Researcher: The target is a thioredoxin from Bacillaceae: MQEIDNKSAGHELEEQNIGLTYIHTPFCGTCHLARKMLTTIEVMYNRELFKECNASLHPDLMKTYQIKSVPCLLVTHHGEIVEKIYAFHSVPFMYDKLSEYVKK

The starting binder is a nanobody, numbered sequentially along its chain and not by an antibody scheme: QVQLQESGGGSVQAGGSLTLSCAASGYTNPVVAHGWFRQAPGKENEGVAAIWVASGSTTYADSVKGRFTISRDNAKDTVYLRMNSLKPEDTAIYYCASYEDTADGLGVKVYWGQGTQVTVSS

Predicted structure:
């Protein structure tokens, strides 16, 4: 999972048709499990799908997208919010939820 | 509502010392960690120091190890950054951050202060 670019984070999101950004911090115990779920999904698709973002280093991005807590998966379309996912119930749940955003 | 207020910033000569304070209030759930971050002009935000509330364990950026100390006053919800042997490279806006468990225990809320300026002249 590749880190979002600090200097161009907003521009990168605006250029993406569908952006999938995993937002976390080192101080979040549940973020380890959520990351494992997302990397499992990348393995299932055999594709890199997600960028990651350390919320502690991106206060402006957190304010812009009104991120309430971590872990969070931010779904954007050309930088506009489509969905903010805070509930990482299971790999099957997340796979099904993401199927509409990921081309088969 | 959670509020973080930094204080203790200012100007010092190289080799000097400062202690930053972060007074916190308004938590409704357990706080799991605190951190200090900084942003120098034209540079990216970087982590400086962190403390885990339950264990008291600390971590530091390599650039500040041996010079900076993070600590917490359990009774006052106040976090400190003692900065010794300051260098011009330490010039930055310093932010405190706090990490509060969500009510359901499934996530963490992150709070930031507004920042305090530290300027170190050669």
């Amino acid at each position: 999972m590749q880190e979002i670019d600090n200097k161009s984070a907003g521009h990168e999101l605006e250029e993406q048709n569908i952006g999938l950004t995993y937002i976390h911090t080192p101080f979040c115990g549940t973020c380890h499990l959520a990351r494992k779920m997302l990397t499992t999904i990348e393995v299932m698709y055999n594709r890199e799908l997600f960028k990651e973002c350390n919320a502690s280093l991106h206060p402006d991005l957190m304010k812009t997208y009104q991120i309430k807590s971590v872990p969070c998966l931010l779904v954007t379309h050309h930088g506009e919010i489509v969905e903010k996912i805070y509930a990482f119930h299971s790999v099957p749940f997340m796979y099904d939820k993401l199927s509409e955003y990921v081309k088969k | 509502q959670v509020q973080l207020q930094e204080s203790g910033g200012g100007s010092v000569q190289a080799g000097g010392s400062l202690t930053l304070s972060c007074a916190a209030s308004g938590y409704t759930n357990p706080v799991v960690a605190h951190g200090w971050f900084r942003q120098a002009p034209g540079k990216e935000n970087e982590g400086v120091a962190a403390i885990w509330v339950a264990s008291g364990s600390t971590t530091y950026a390599d650039s500040v190890k041996g010079r900076f100390t993070i600590s917490r006053d359990n009774a006052k919800d106040t976090v400190y950054l003692r900065m010794n042997s300051l260098k011009p490279e330490d010039t930055a806006i310093y932010y405190c951050a706090s990490y509060e468990d969500t009510a359901d225990g499934l996530g963490v809320k992150v709070y930031w202060g507004q920042g305090t300026q530290v300027t170190v002249s050669s």

Where do the two meet?

Modeller: The site spans the target's loop around T25, F27 and C28, the neighbouring T30, a helical stretch from A55 to M62, and the loop from I67 to P71. Target F27 lies against the binder's A33, A50, W52 and Y99. The binder's CDR3 makes backbone hydrogen bonds to target T30 and V70, while framework residues F37, N45 and W112 cover the helical stretch. All the structures and outcomes here are computed predictions about the interface, not measurements.

Researcher: How does V32A+W52R+L106R compare with the starting design?

Modeller: It is predicted to outperform it by a wide margin, and becomes the current lead. In CDR1, position 32 only grazes target F27 before and after. In CDR2, R52 rests against F27 as the tryptophan did, and in CDR3, R106 keeps the backbone hydrogen bond to target T30. The binder's Y99 also settles against target S56. With so little changing, this design alone cannot say which mutation matters.

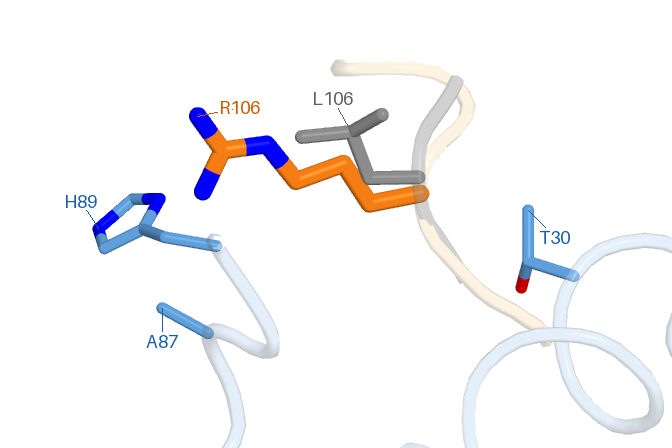
L106R near target T30, A87 and H89, with the old side chain in gray, the new one in orange and target residues in blue. The close-ups each come from a single predicted structure, whose polar contacts are dashed; some don't hold up in repeat predictions, and the text doesn't count them.

Researcher: Take the claim that the R52W design and the current lead bind about equally. True or false?

Modeller: False; the design is predicted to bind far worse. Either side chain lies against target F27, but with tryptophan back, the binder's Y99 loses its close contact with target S56 and W112 loses its hydrogen bond to that residue's backbone. This isolates arginine 52 as valuable. Perhaps its flexible chain fits beside F27 more easily than a rigid double ring.

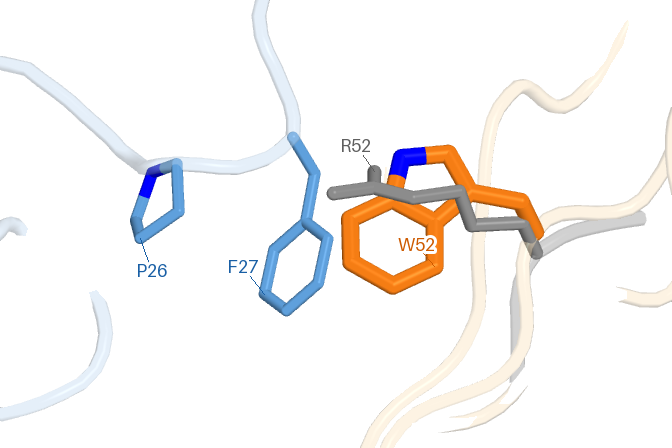
R52W beside target P26 and F27.

Researcher: Is R52I an upgrade over the current lead?

Modeller: No, it's a predicted downgrade. Isoleucine still contacts target F27, so the contacts don't explain the drop. A hydrophobic side chain alone seems insufficient here, and arginine's reach or polar tip may count.

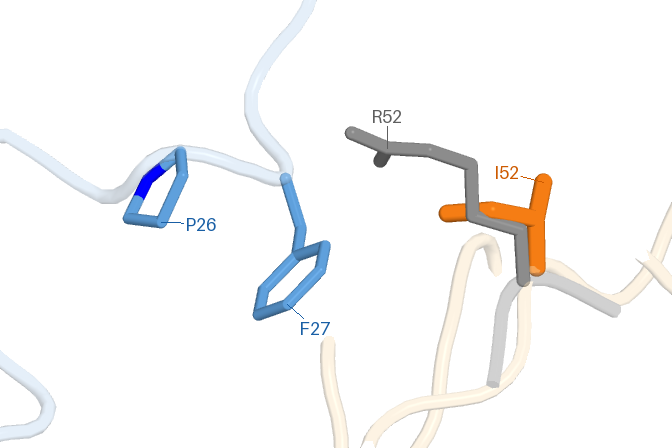
R52I next to target P26 and F27.

Researcher: Suppose someone swapped in Y99R+R106V. Would that improve binding?

Modeller: No, a large downgrade is expected, and the complex has no reliable predicted arrangement. In the lead's CDR3, Y99 nestles among target T25, F27 and S56 and hydrogen-bonds to S56, while R106 holds target T30 through its backbone. Putting a charge where that ring sits could be costly, though the valine may share the blame.

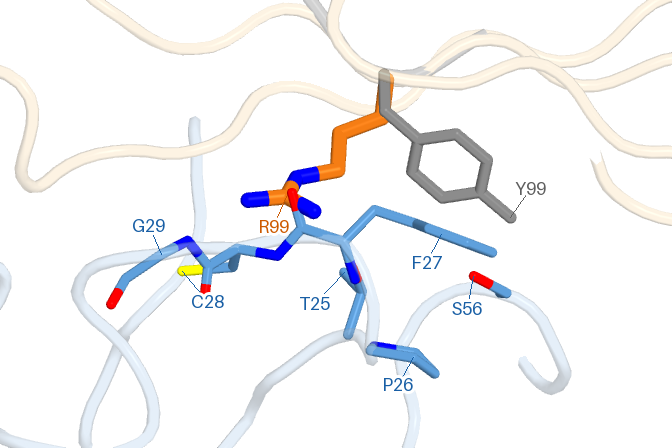
Y99R laid onto the earlier design's pose, with target T25 through G29 and S56.

Researcher: Judge Y99F+K109N: does binding drop?

Modeller: No, predicted binding climbs, and this becomes the current lead. F99 keeps the ring against target T25, F27 and S56, giving up the hydrogen bond to S56, and the binder's W112 loses its bond there too. Position 109, also in CDR3, still only brushes target K68 and S69, but neighbouring V110 gains a backbone-to-backbone hydrogen bond with K68. The tyrosine hydroxyl looks dispensable. Removing a lysine near target K68 might also ease repulsion, but the two mutations can't be separated.

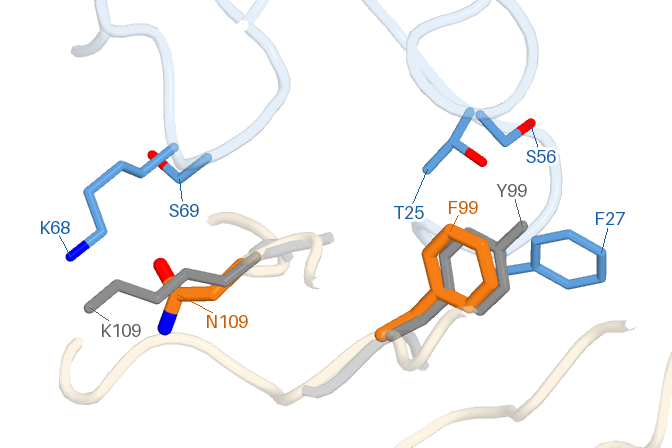
Y99F+K109N with target T25, F27, S56, K68 and S69.

Researcher: Would G105A help or hurt the interaction?

Modeller: Neither, really, according to the prediction, so the lead stands. This CDR3 position has only a glancing contact with target T30, as glycine or alanine. The binder's F99 eases away from target S56, but the added methyl appears to be tolerated.

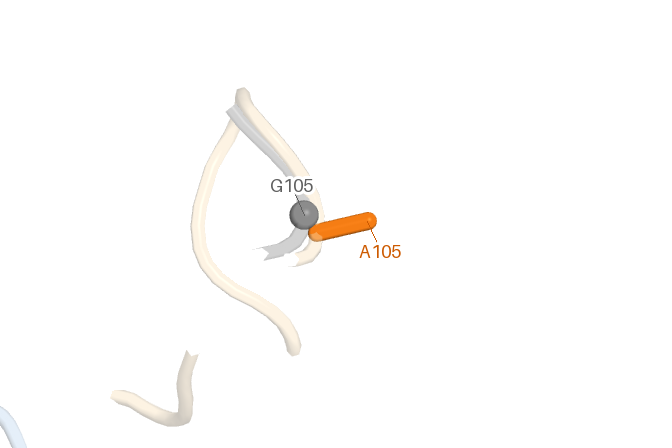
G105A, with no target residue close enough to be drawn.

Researcher: How does R52F+V110D compare with the current lead?

Modeller: It probably underperforms it badly, with no dependable placement on the target. In the current lead, R52 both lies against target F27 and hydrogen-bonds to the backbone of P26, which a phenylalanine side chain cannot do. V110 pairs with the backbone of target K68, and aspartate may be hard to shield from water there. Either mutation could be responsible.

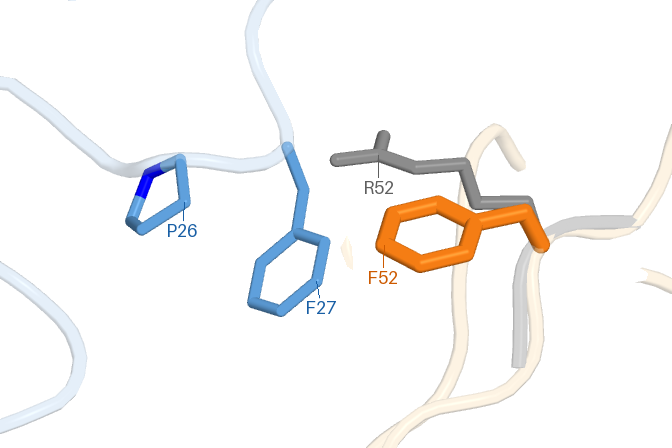
R52F laid onto the earlier design's pose, beside target P26 and F27.

Researcher: True or false: G105F+V108I binds about as well as the current lead?

Modeller: False; its computed binding is much worse. In CDR3, V108 sits against target C28 and pairs with the backbone of V70. Isoleucine keeps both and adds side-chain contact with target T25, F27 and V70, while F105 still only skims T30. The contacts don't account for the loss. Crowding at 108 or a distorted loop at 105 is possible, so more contact need not mean a better fit.

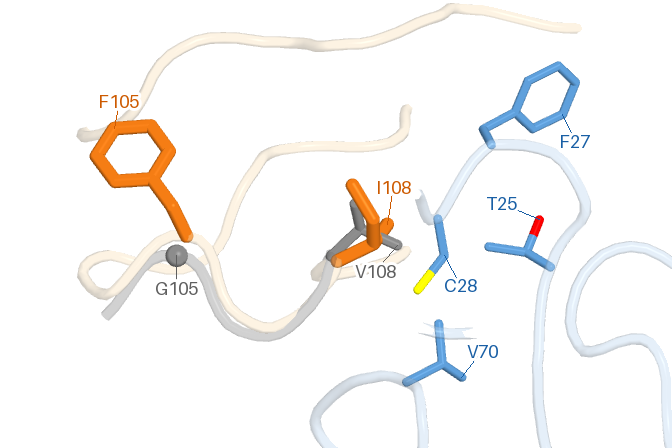
G105F+V108I with target T25, F27, C28 and V70.

Researcher: Is G107W an upgrade?

Modeller: No, it's a steep predicted downgrade, leaving no trustworthy model of the complex. The binder's G107 lets CDR3 pass close to target C28, T30, V70 and P71, touching each lightly. I infer that there is too little room for tryptophan, or that the loop needs a backbone shape that glycine allows.

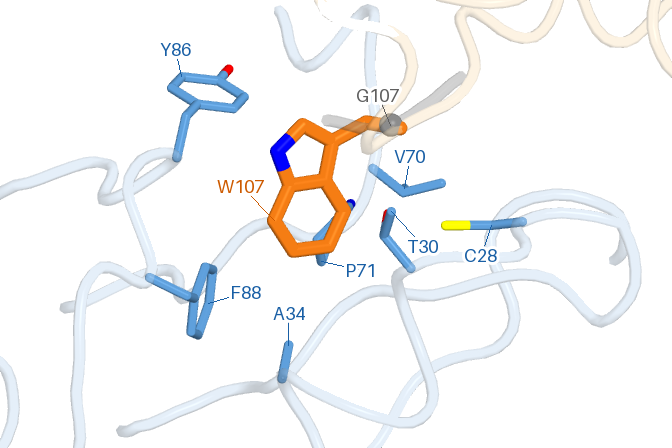
G107W laid onto the earlier design's pose, among target C28, T30, A34, V70, P71, Y86 and F88.

Researcher: Suppose we swapped in R52I+R106K. Would that be an upgrade?

Modeller: No, a major downgrade in the prediction. I52 stays against target F27 but loses the hydrogen bond to the P26 backbone. K106 preserves the positive charge and the backbone bond to target T30, and framework N45 gains contact with target P59. R52I already hurt an earlier lead by itself, making it the likelier culprit, though lysine may add to the loss.

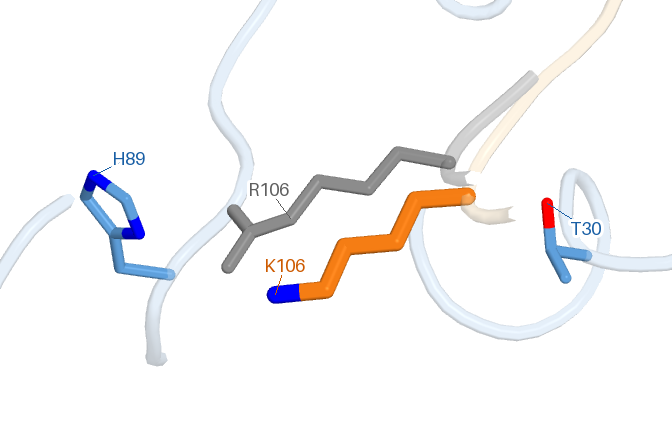
R106K near target T30 and H89.

Researcher: Judge V110L: does binding drop?

Modeller: No, it is expected to climb, and V110L joins the current lead. Valine offered mainly its backbone hydrogen bond with target K68. Leucine retains that and extends far enough to nestle against target M62, K68 and V70. Since this is a lone mutation, the gain belongs to it, probably from filling a largely hydrophobic patch that valine falls short of.

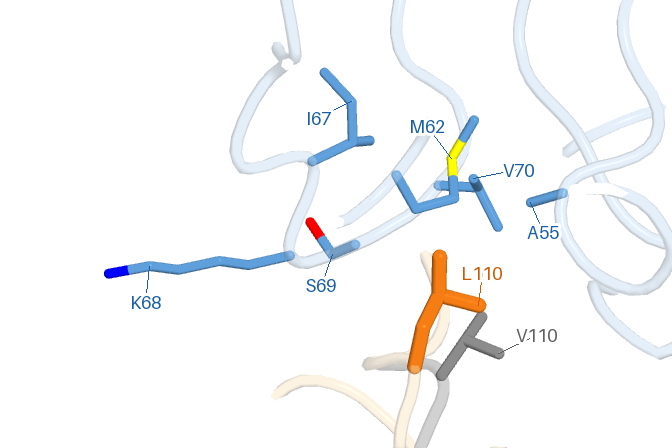
V110L among target A55, M62 and I67 through V70.

Researcher: Would R106N help or hurt?

Modeller: Neither, by the modelled result, and we keep arginine. The hydrogen bond to target T30 comes from the binder's backbone, so asparagine makes it too. Arginine's length and charge seem unnecessary here.

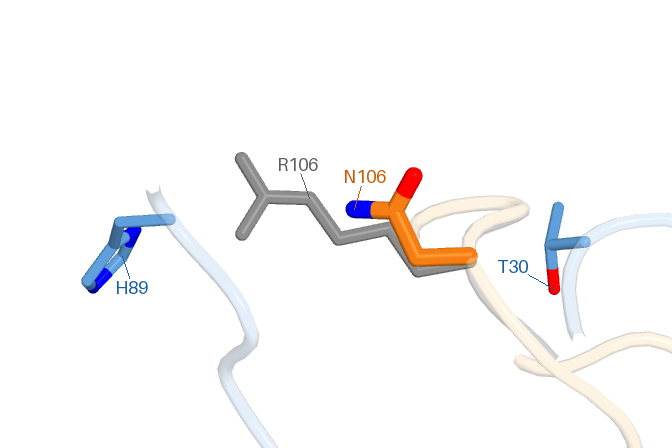
R106N near target T30 and H89.

Researcher: How does N109Y compare with the current lead?

Modeller: It probably matches it, so N109 stays. Where asparagine only brushes target K68 and S69, tyrosine lies against S69, but the binder's F99 loses its close contact with target S56. Those changes may cancel, or both may be minor.

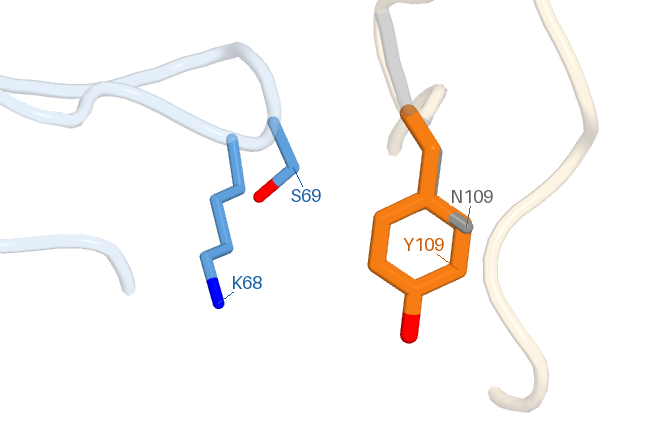
N109Y beside target K68 and S69.

Researcher: True or false: R106F+G107D+L110F and the current lead bind about equally?

Modeller: False; it is predicted to bind far worse, and no convincing bound arrangement emerges. These mutations alter the binder's anchor to target T30, its glycine beside C28 and P71, and its leucine against M62 and V70. Losing G107 is a suspect, given the G107W result, but either new ring could also be at fault.

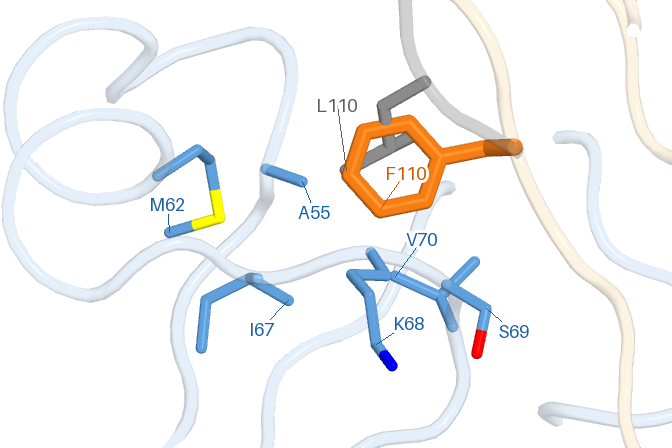
L110F with target A55, M62 and I67 through V70.

Researcher: Is R52P+R106Y an upgrade?

Modeller: No, it's a computed downgrade. Proline has no lasting contact with the target, giving up both F27 and the hydrogen bond to P26. Y106 maintains the backbone bond to target T30. That points toward position 52, although this design doesn't isolate it.

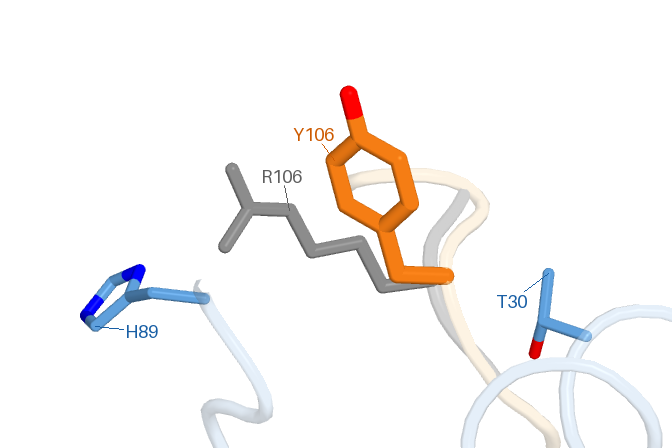
R106Y near target T30 and H89.

Researcher: Suppose someone swapped in L110Q. Would binding improve?

Modeller: No, it is predicted to fall sharply. Glutamine meets target A55 instead of M62, K68 and V70, and the backbone hydrogen bond with K68 disappears. It is close to leucine in size, so its polar amide is probably what suits this patch poorly.

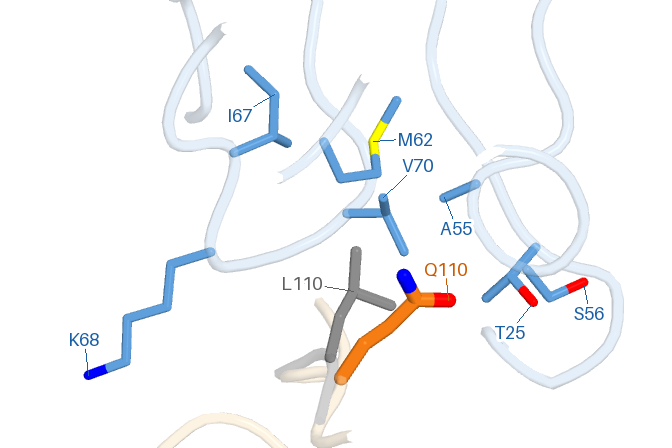
L110Q with target T25, A55, S56, M62, I67, K68 and V70.

Researcher: Judge A54S+D101P+N109D: does binding drop?

Modeller: Yes, predicted binding drops heavily. Neither binder position 54 in CDR2 nor 101 in CDR3 holds a consistent target contact before or after, and D109 grazes target K68 and S69 as asparagine did. The contacts offer no explanation. Proline might reshape CDR3, but that is a guess.

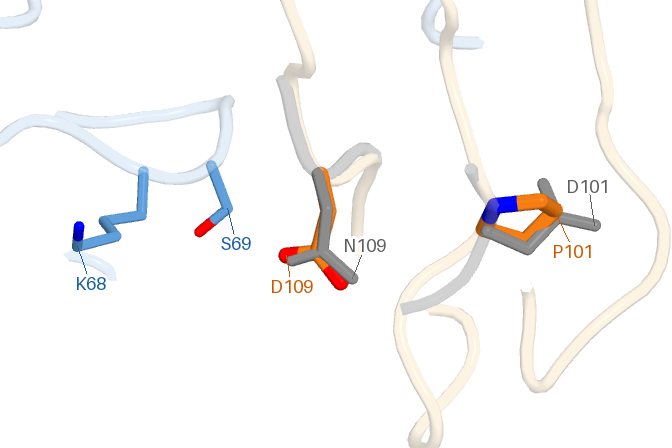
D101P and N109D, shown with target K68 and S69.

Researcher: Which design comes out best overall?

Modeller: The one carrying V32A+W52R+Y99F+L106R+K109N+V110L. It is predicted to bind far better than the start, with a confidently modelled interface.

Its sequence is: QVQLQESGGGSVQAGGSLTLSCAASGYTNPVAAHGWFRQAPGKENEGVAAIRVASGSTTYADSVKGRFTISRDNAKDTVYLRMNSLKPEDTAIYYCASFEDTADGRGVNLYWGQGTQVTVSS

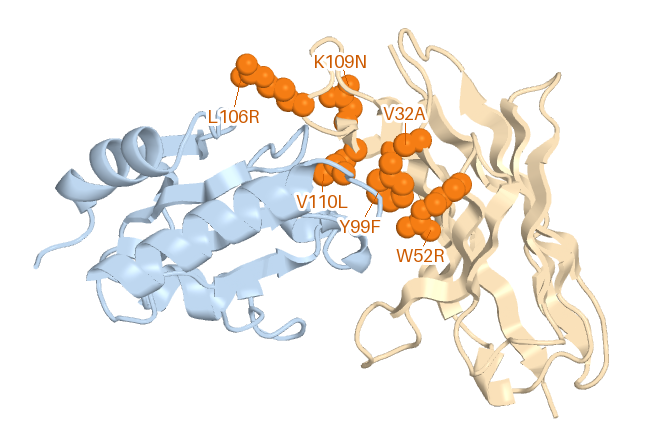
The whole final complex, with the target in pale blue, the binder in pale orange and side chains that differ from the start as orange spheres.

Researcher: What does this target want from a binder?

Modeller: The predictions favor surrounding target F27 with the binder's A33, A50, an aromatic ring at 99 and arginine at 52, which can also reach the P26 backbone. They favor a CDR3 that hydrogen-bonds through its backbone at 106, 108 and 110 to target T30, V70 and K68, with glycine at 107, valine retained at 108 and hydrophobic leucine at 110. Framework F37, N45 and W112 cover target S56, L57 and P59, though no design varies them.

There is some latitude at binder positions 105, 106 and 109, where alanine, asparagine and tyrosine respectively make little predicted difference. The clearest things to avoid are tryptophan or isoleucine at 52, bulk at 107 and polar glutamine at 110. Charges at 99 or 110, larger residues at 105 and 108, and proline at 52 or 101 also look risky, but appear only alongside other mutations.